The site on the YcgL domain-containing protein IPK77_01640, from Gammaproteobacteria, poses a mixed chemical problem. Nonpolar leucine, methionine, valine and proline side chains lie among many acidic residues and several lysines. A binder has to cover the nonpolar surface while leaving those charges access to water or a polar partner.

Target sequence: MKLITQIYRSKKEEGMYLYVRKDEGLTRIPDDLLKLFGKPEPAMVLVLTPEKKLAHAKADVVIEQIEEKGFYLQLPPRDQQDQEAKTIRSKNSKLSG

Starting antibody Fv: VH: EVQLVQSGAEVKKPGSSVKVSCKASGGIFRRYVISWVRQAPGQGLEWMGAIPFFSGKANYAQKFQGRVTITADESTSTAYMELSSLRSEDTAVYYCARGLLNRYYFEYWGQGTLVTVSS VL: NFMLTQPHSVSESPGKTVTISCTRSSGKIGRYFLQWYQQRPGSAPTTVIYEGNKRPSGVPDRFSGSIDSSSNSASLTISGLKTEDEADYYCQSIDFSKDQMIFGGGTKLTVL

Backbone model:
Amino acid sequence: MKLITQIYRSKKEEGMYLYVRKDEGLTRIPDDLLKLFGKPEPAMVLVLTPEKKLAHAKADVVIEQIEEKGFYLQLPPRDQQDQEAKTIRSKNSKLSG
Amino acid sequence: EVQLVQSGAEVKKPGSSVKVSCKASGGIFRRYVISWVRQAPGQGLEWMGAIPFFSGKANYAQKFQGRVTITADESTSTAYMELSSLRSEDTAVYYCARGLLNRYYFEYWGQGTLVTVSS
Amino acid sequence: NFMLTQPHSVSESPGKTVTISCTRSSGKIGRYFLQWYQQRPGSAPTTVIYEGNKRPSGVPDRFSGSIDSSSNSASLTISGLKTEDEADYYCQSIDFSKDQMIFGGGTKLTVL
């Protein structure tokens, strides 16, 4: 599967990106998310395949989100790492057996 | 580090309303989403709705549309769920749970708030 | 909205492997929008699998998740079963067309 993808950069929220199908653009982005994101700046176009290596996401995850809801929102790497670390360190995550 | 602390148990009469609070500590809250999930005695989990902190605009489960109001106060990192026109079948433990704006799972859960509706 | 159907209960002996199913009633089951939660009696739920097959840190690797497109279902597999695994397990997904989070009915796991 190949997906022609437009990536937009947020000027307002540093490190935040929106990935969309190029032919759909931003038409499926909720209005309140666009207000958070600010004016979208085109950053690049790329062809995603499930095997494509991305720096901060798995390509097959990105593709599935774009197909299902029309976009993938990339948060800054620090927020994403903080989220996964906090999931790891919840008091209920001491399920060592 | 991250804690979701809910308000205490409540006993309510039918026809009244209840408002449960959920205070989130730590981290950046604008990108967090608080969901409300309830569990009647002996029953499963039931999603009621969610609110992202950045917008303050809730979306609701269809079953509860019109009876539930979910709000958020970013300045105090607190979300609220108010359920009106209470009936005995609304007796349940009410949980808040936190997710991230671009993710669709719950990372942390509050301790739960028992709401008992009795005549 | 679609439904997520789980068996009401499953049981297995310590050291063995159990699989809990979660079948989506309509529309294709999405790999990255399927979660599993564990709830012990008297406790809030905790995440054991997210985004189909990922484990939070602290969850043992004997917990695994998978998706079967042909049966439109997800599975939670627990190998090397321990008595502390006795709990209720819920699958969860999202209906993007209606912006609704959907829980399965839950499965009671008994470790005999």

All structures and effects on binding here come from computation, not experiment. Binder residues carry the prefix VH or VL, and unprefixed residues belong to the target. Numbering runs sequentially along each chain, following no antibody scheme.

At the start, VH loops cover L33, L36, L73 and L75, while VL loops meet the helix from D60 to K69. Each variant is compared with the reference, meaning the best design so far.

## VH R30K

The sequence containing VH R30K is predicted to bind about as tightly as the starting design. In CDR-H1, arginine only grazes E13, whereas lysine forms a salt bridge with it and rests against L36. These contacts come with a shifted pose and no net benefit, so arginine stays.

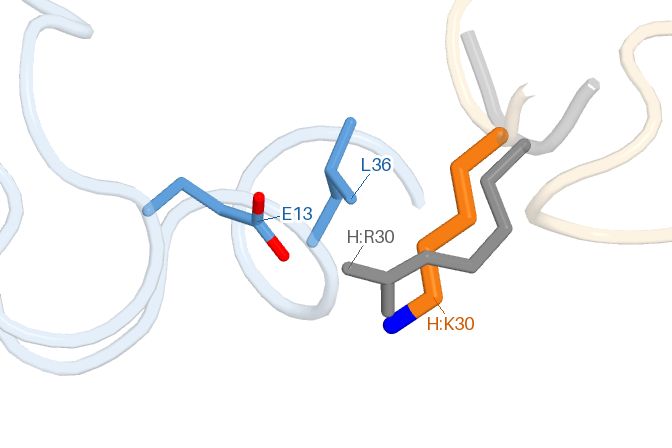
VH R30K beside E13 and L36, with the old side chain gray, the new one orange and target residues blue. Only one of the repeated predictions is pictured each time, with dashes for its possible hydrogen bonds; a bond that most other predictions lack is treated as absent in the text.

## VH Y108N

If VH Y108N is introduced, the prediction is essentially no change in binding. Neither side chain keeps a contact with the target from this CDR-H3 position, which probably explains the tolerance. The reference stands.

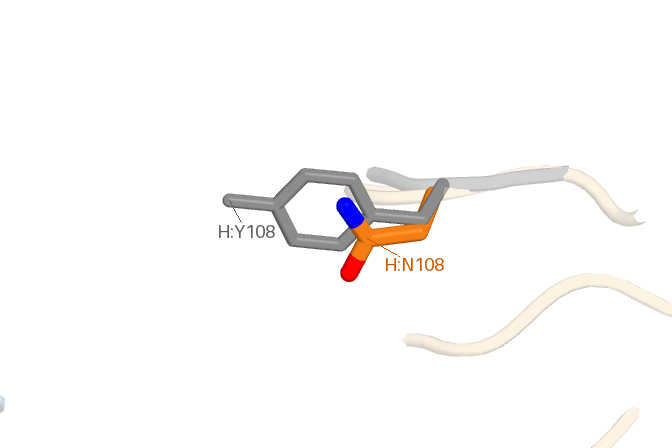
VH Y108N, with the old binder overlaid on the new pose and no target residue close enough to draw.

## VH R103T

Predicted binding, given VH R103T, stays about level. Neither residue engages the target consistently, and losing the contact between VH R31 and M16 has no evident cost. The mutation is not kept.

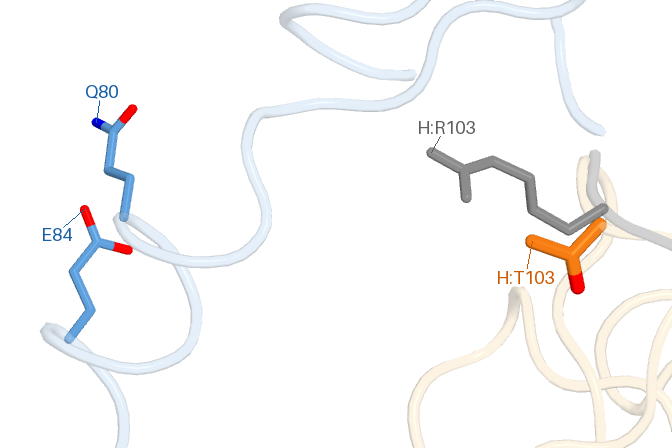
VH R103T with target residues Q80 and E84.

## VL F33L

The VL F33L change helps predicted binding and enters the reference. In CDR-L1, phenylalanine lies against E64 and Q65, while leucine only brushes E64. The binder shifts, bringing VL Y32 against K58. Less contact does not itself explain the gain, but a smaller side chain may let the loop settle more comfortably along the helix.

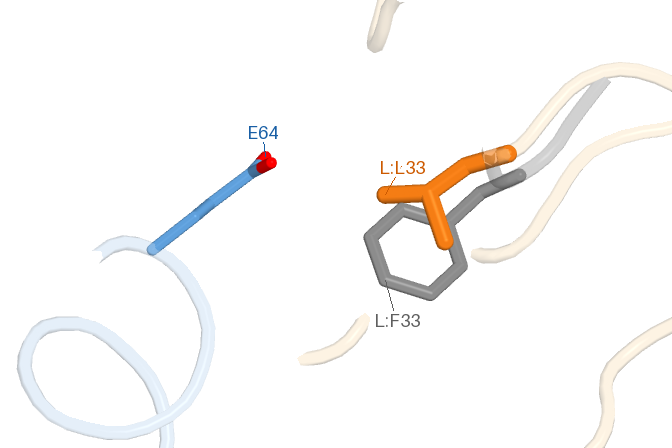
VL F33L near E64, with the old binder overlaid on the new pose.

## VH F54V

The variant containing VH F54V is predicted to bind more loosely and is set aside. The CDR-H2 phenylalanine covers D32, L33 and L36. Valine keeps D32 and L36 and touches K35, but misses L33. As the pose adjusts, VH R31 loses M16 and P76, and VH L101 loses L73. Hydrophobicity alone seems insufficient here without the reach of the ring.

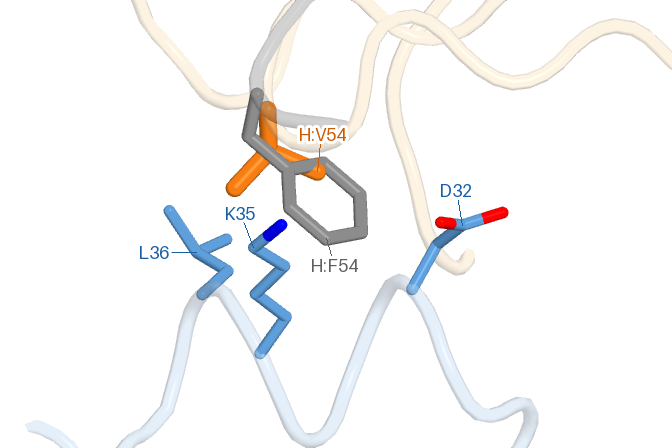
VH F54V with D32, K35 and L36, the old binder overlaid on the new pose.

## VH Y32N

With VH Y32N introduced, the computed verdict is weaker binding. Tyrosine scarcely reaches A85, while asparagine hydrogen-bonds to Q83, and CDR-H3 picks up contacts with Q83 and I88. VH R31 loses M16, but that also happens harmlessly with VH R103T, so the contacts leave the decline unexplained. Tyrosine stays.

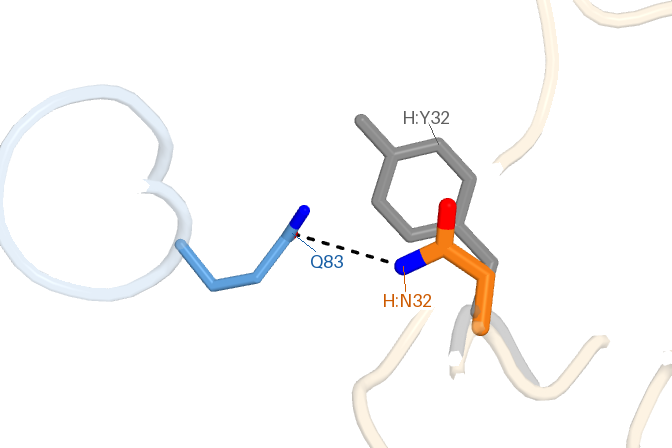
VH Y32N near Q83, with the old binder overlaid on the new pose.

## VH F54K

Modelled binding drops sharply with VH F54K, which is discarded. Lysine holds none of the ring's contacts with D32, L33 and L36, and forms no lasting salt bridge to D32. Together with the milder loss from valine, this suggests that the position needs nonpolar bulk over the leucines, despite the nearby acid.

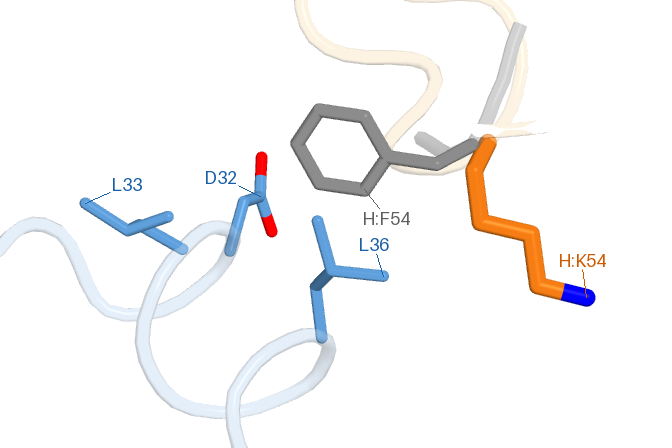
VH F54K with D32, L33 and L36.

## VL Y32N

The VL Y32N change improves predicted binding and joins VL F33L in the reference. Tyrosine leans on K58, D60 and V61. Asparagine retains V61 and hydrogen-bonds to E64 through both side chain and backbone. In the shifted pose, the backbones of VL R31 and VH N102 also bond to E64 and Q65, respectively. This polar network plausibly outweighs the losses, which include a salt bridge between VH R30 and E13.

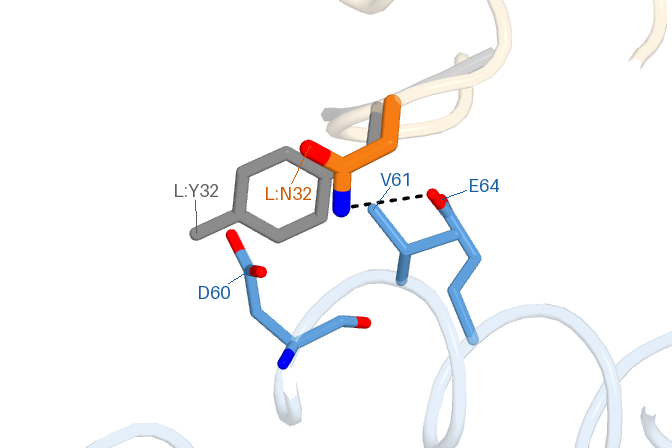
VL Y32N with D60, V61 and E64, the old binder overlaid on the new pose.

## VL R31F

The sequence containing VL R31F is expected to bind far more loosely, so arginine remains. Arginine pairs with E67, lies against E64 and bonds to it through the backbone. Phenylalanine touches only K58, and VH N102 loses its bond to Q65 as the binder moves. New VH salt bridges to E13 and E84 apparently cannot make up for losing the hold on this acidic helix.

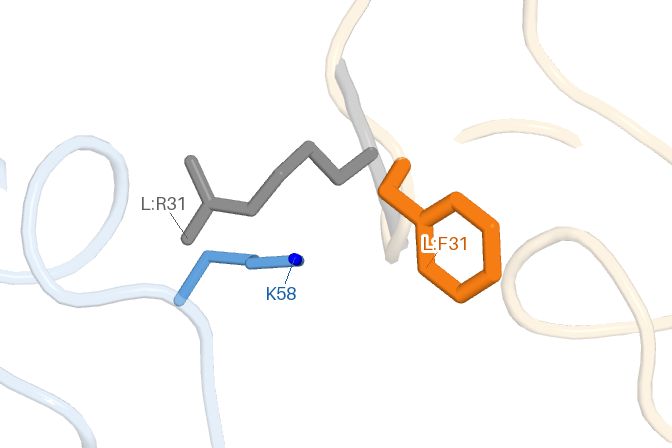
VL R31F near K58, with the old binder overlaid on the new pose.

## VH Y104R

If VH Y104R is introduced, predicted binding is severely impaired, and the reference stands. The CDR-H3 tyrosine hydrogen-bonds to K69, whereas arginine finds no stable partner. A hydroxyl can accept a hydrogen bond from lysine. Arginine cannot, and its positive charge is probably unwelcome there too.

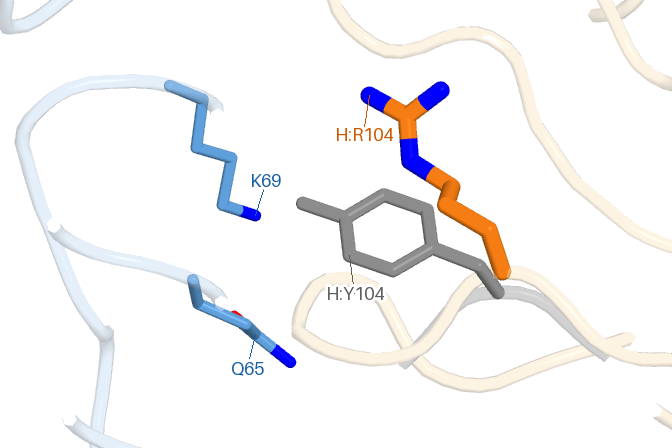
VH Y104R with Q65 and K69.

## VH S55K

Computed binding falls with VH S55K, so serine is retained. Serine sits against D32, and lysine gives up that contact, although the VH K57 backbone gains a hydrogen bond to D32. A compact side chain seems to fit better, and again a lysine placed near an acid does not guarantee a salt bridge.

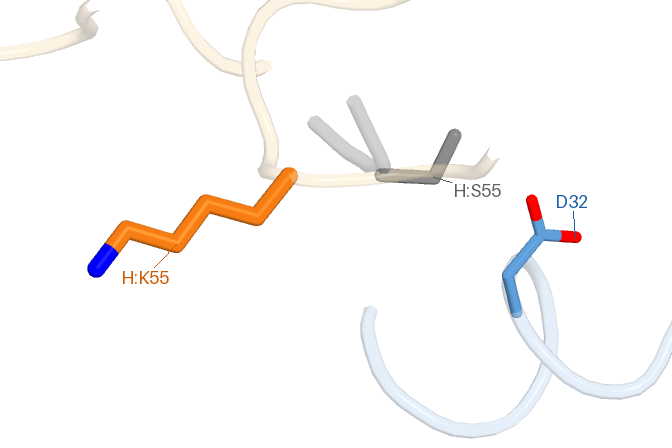
VH S55K with D32.

## VH K57G

The VH K57G change hurts predicted binding and is not carried forward. In the reference, this lysine does reach D32, lying against it and forming a salt bridge. Glycine loses both interactions and may also make CDR-H2 more flexible. The return of the salt bridge between VH R30 and E13 does not appear to compensate.

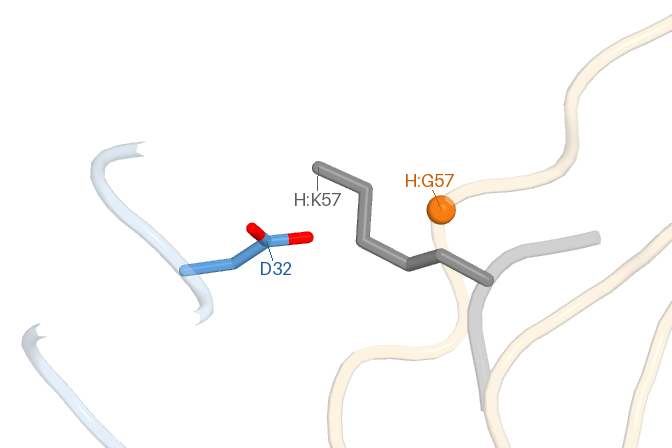
VH K57G with D32.

## VH R31Y

The variant containing VH R31Y is predicted to bind more tightly and becomes the reference. By this stage the CDR-H1 arginine contacts only L75. Tyrosine spreads across M16, L75 and P76 and hydrogen-bonds to E13, while VH R30 regains its salt bridge to E13. A ring tipped with a hydroxyl seems well matched to a nonpolar patch with an acid at its edge.

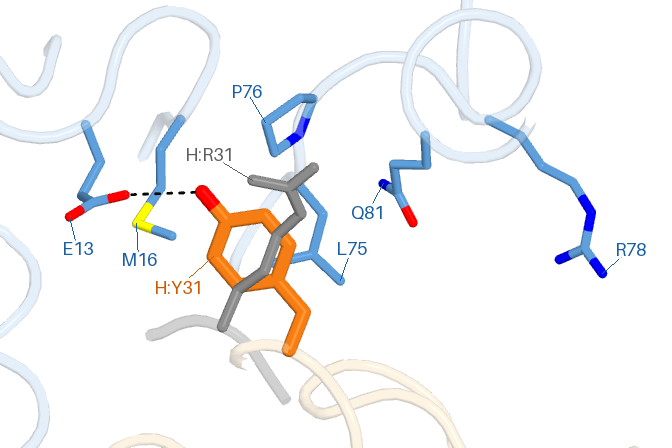
VH R31Y with E13, M16, L75, P76, R78 and Q81.

## VL K54Q

When VL K54Q is introduced, the modelled verdict is stronger binding, and the mutation is kept. The CDR-L2 lysine lies against K58, another positive residue, while glutamine only skims it. VL N32 now hydrogen-bonds to K58 and the D60 backbone, and VL R31 settles onto D60. Removing charge repulsion may be what lets the neighbouring loop engage more fully.

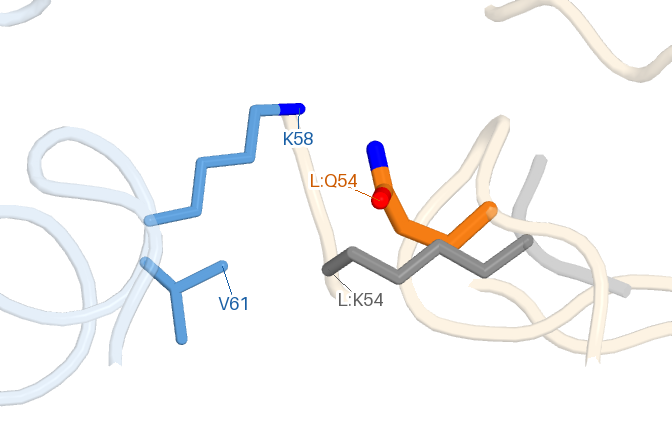
VL K54Q with K58 and V61.

## VL I94V

Predicted binding holds roughly steady with VL I94V. Neither side chain maintains contact with the target from this CDR-L3 position, so trimming a methyl group presumably matters little. The reference keeps isoleucine.

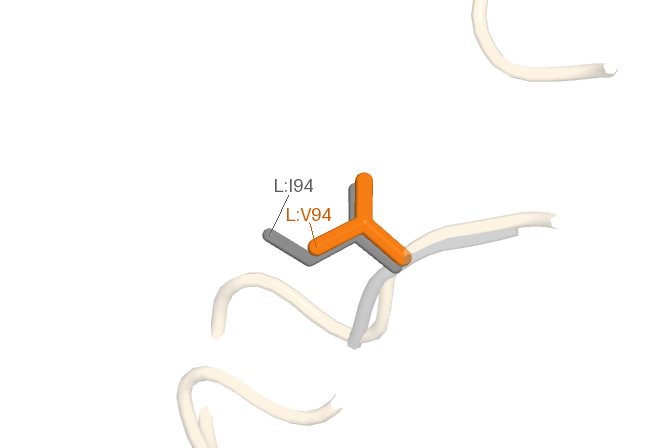
VL I94V, with no target residue close enough to draw.

## The resulting design

The best design combines VH R31Y with VL Y32N/F33L/K54Q. It is predicted to bind far better than the start, and its interface is modelled with confidence.

Final sequence: VH: EVQLVQSGAEVKKPGSSVKVSCKASGGIFRYYVISWVRQAPGQGLEWMGAIPFFSGKANYAQKFQGRVTITADESTSTAYMELSSLRSEDTAVYYCARGLLNRYYFEYWGQGTLVTVSS VL: NFMLTQPHSVSESPGKTVTISCTRSSGKIGRNLLQWYQQRPGSAPTTVIYEGNQRPSGVPDRFSGSIDSSSNSASLTISGLKTEDEADYYCQSIDFSKDQMIFGGGTKLTVL

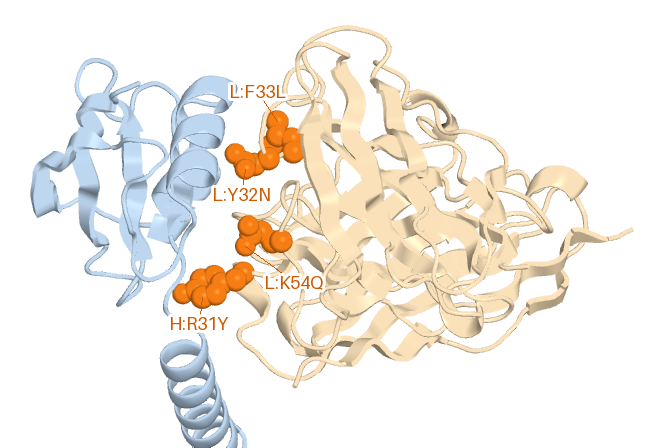
The whole final complex, with the target pale blue, the binder pale orange and side chains that differ from the start as orange spheres.

## What this target wants

On the nonpolar patches, the predictions favor aromatic rings: VH F54 over L33 and L36, and VH Y31 over M16, L75 and P76, with its hydroxyl serving E13. VH L100, VH L101 and VH N102 cover L73 and L75, and VL F96 meets E68 and K69, although no variant tests these positions.

Around the charges, the predictions favor well-placed partners: positive VL R31 for D60 and E67, positive VH K57 and compact VH S55 near D32, and the hydroxyl of VH Y104 for K69. Along the stretch from K58 to E64, they prefer the small amide of VL N32, the modest bulk of VL L33 and the neutral VL Q54.

The changes to avoid, by these predictions, are shrinking or charging VH F54, removing the positive side chain of VL R31 or VH K57, and replacing VH Y32 with asparagine. Positive charge facing K58 or K69 is also disfavored. Even on this acidic site, it seems useful only where it can reach an acid without sacrificing a better contact.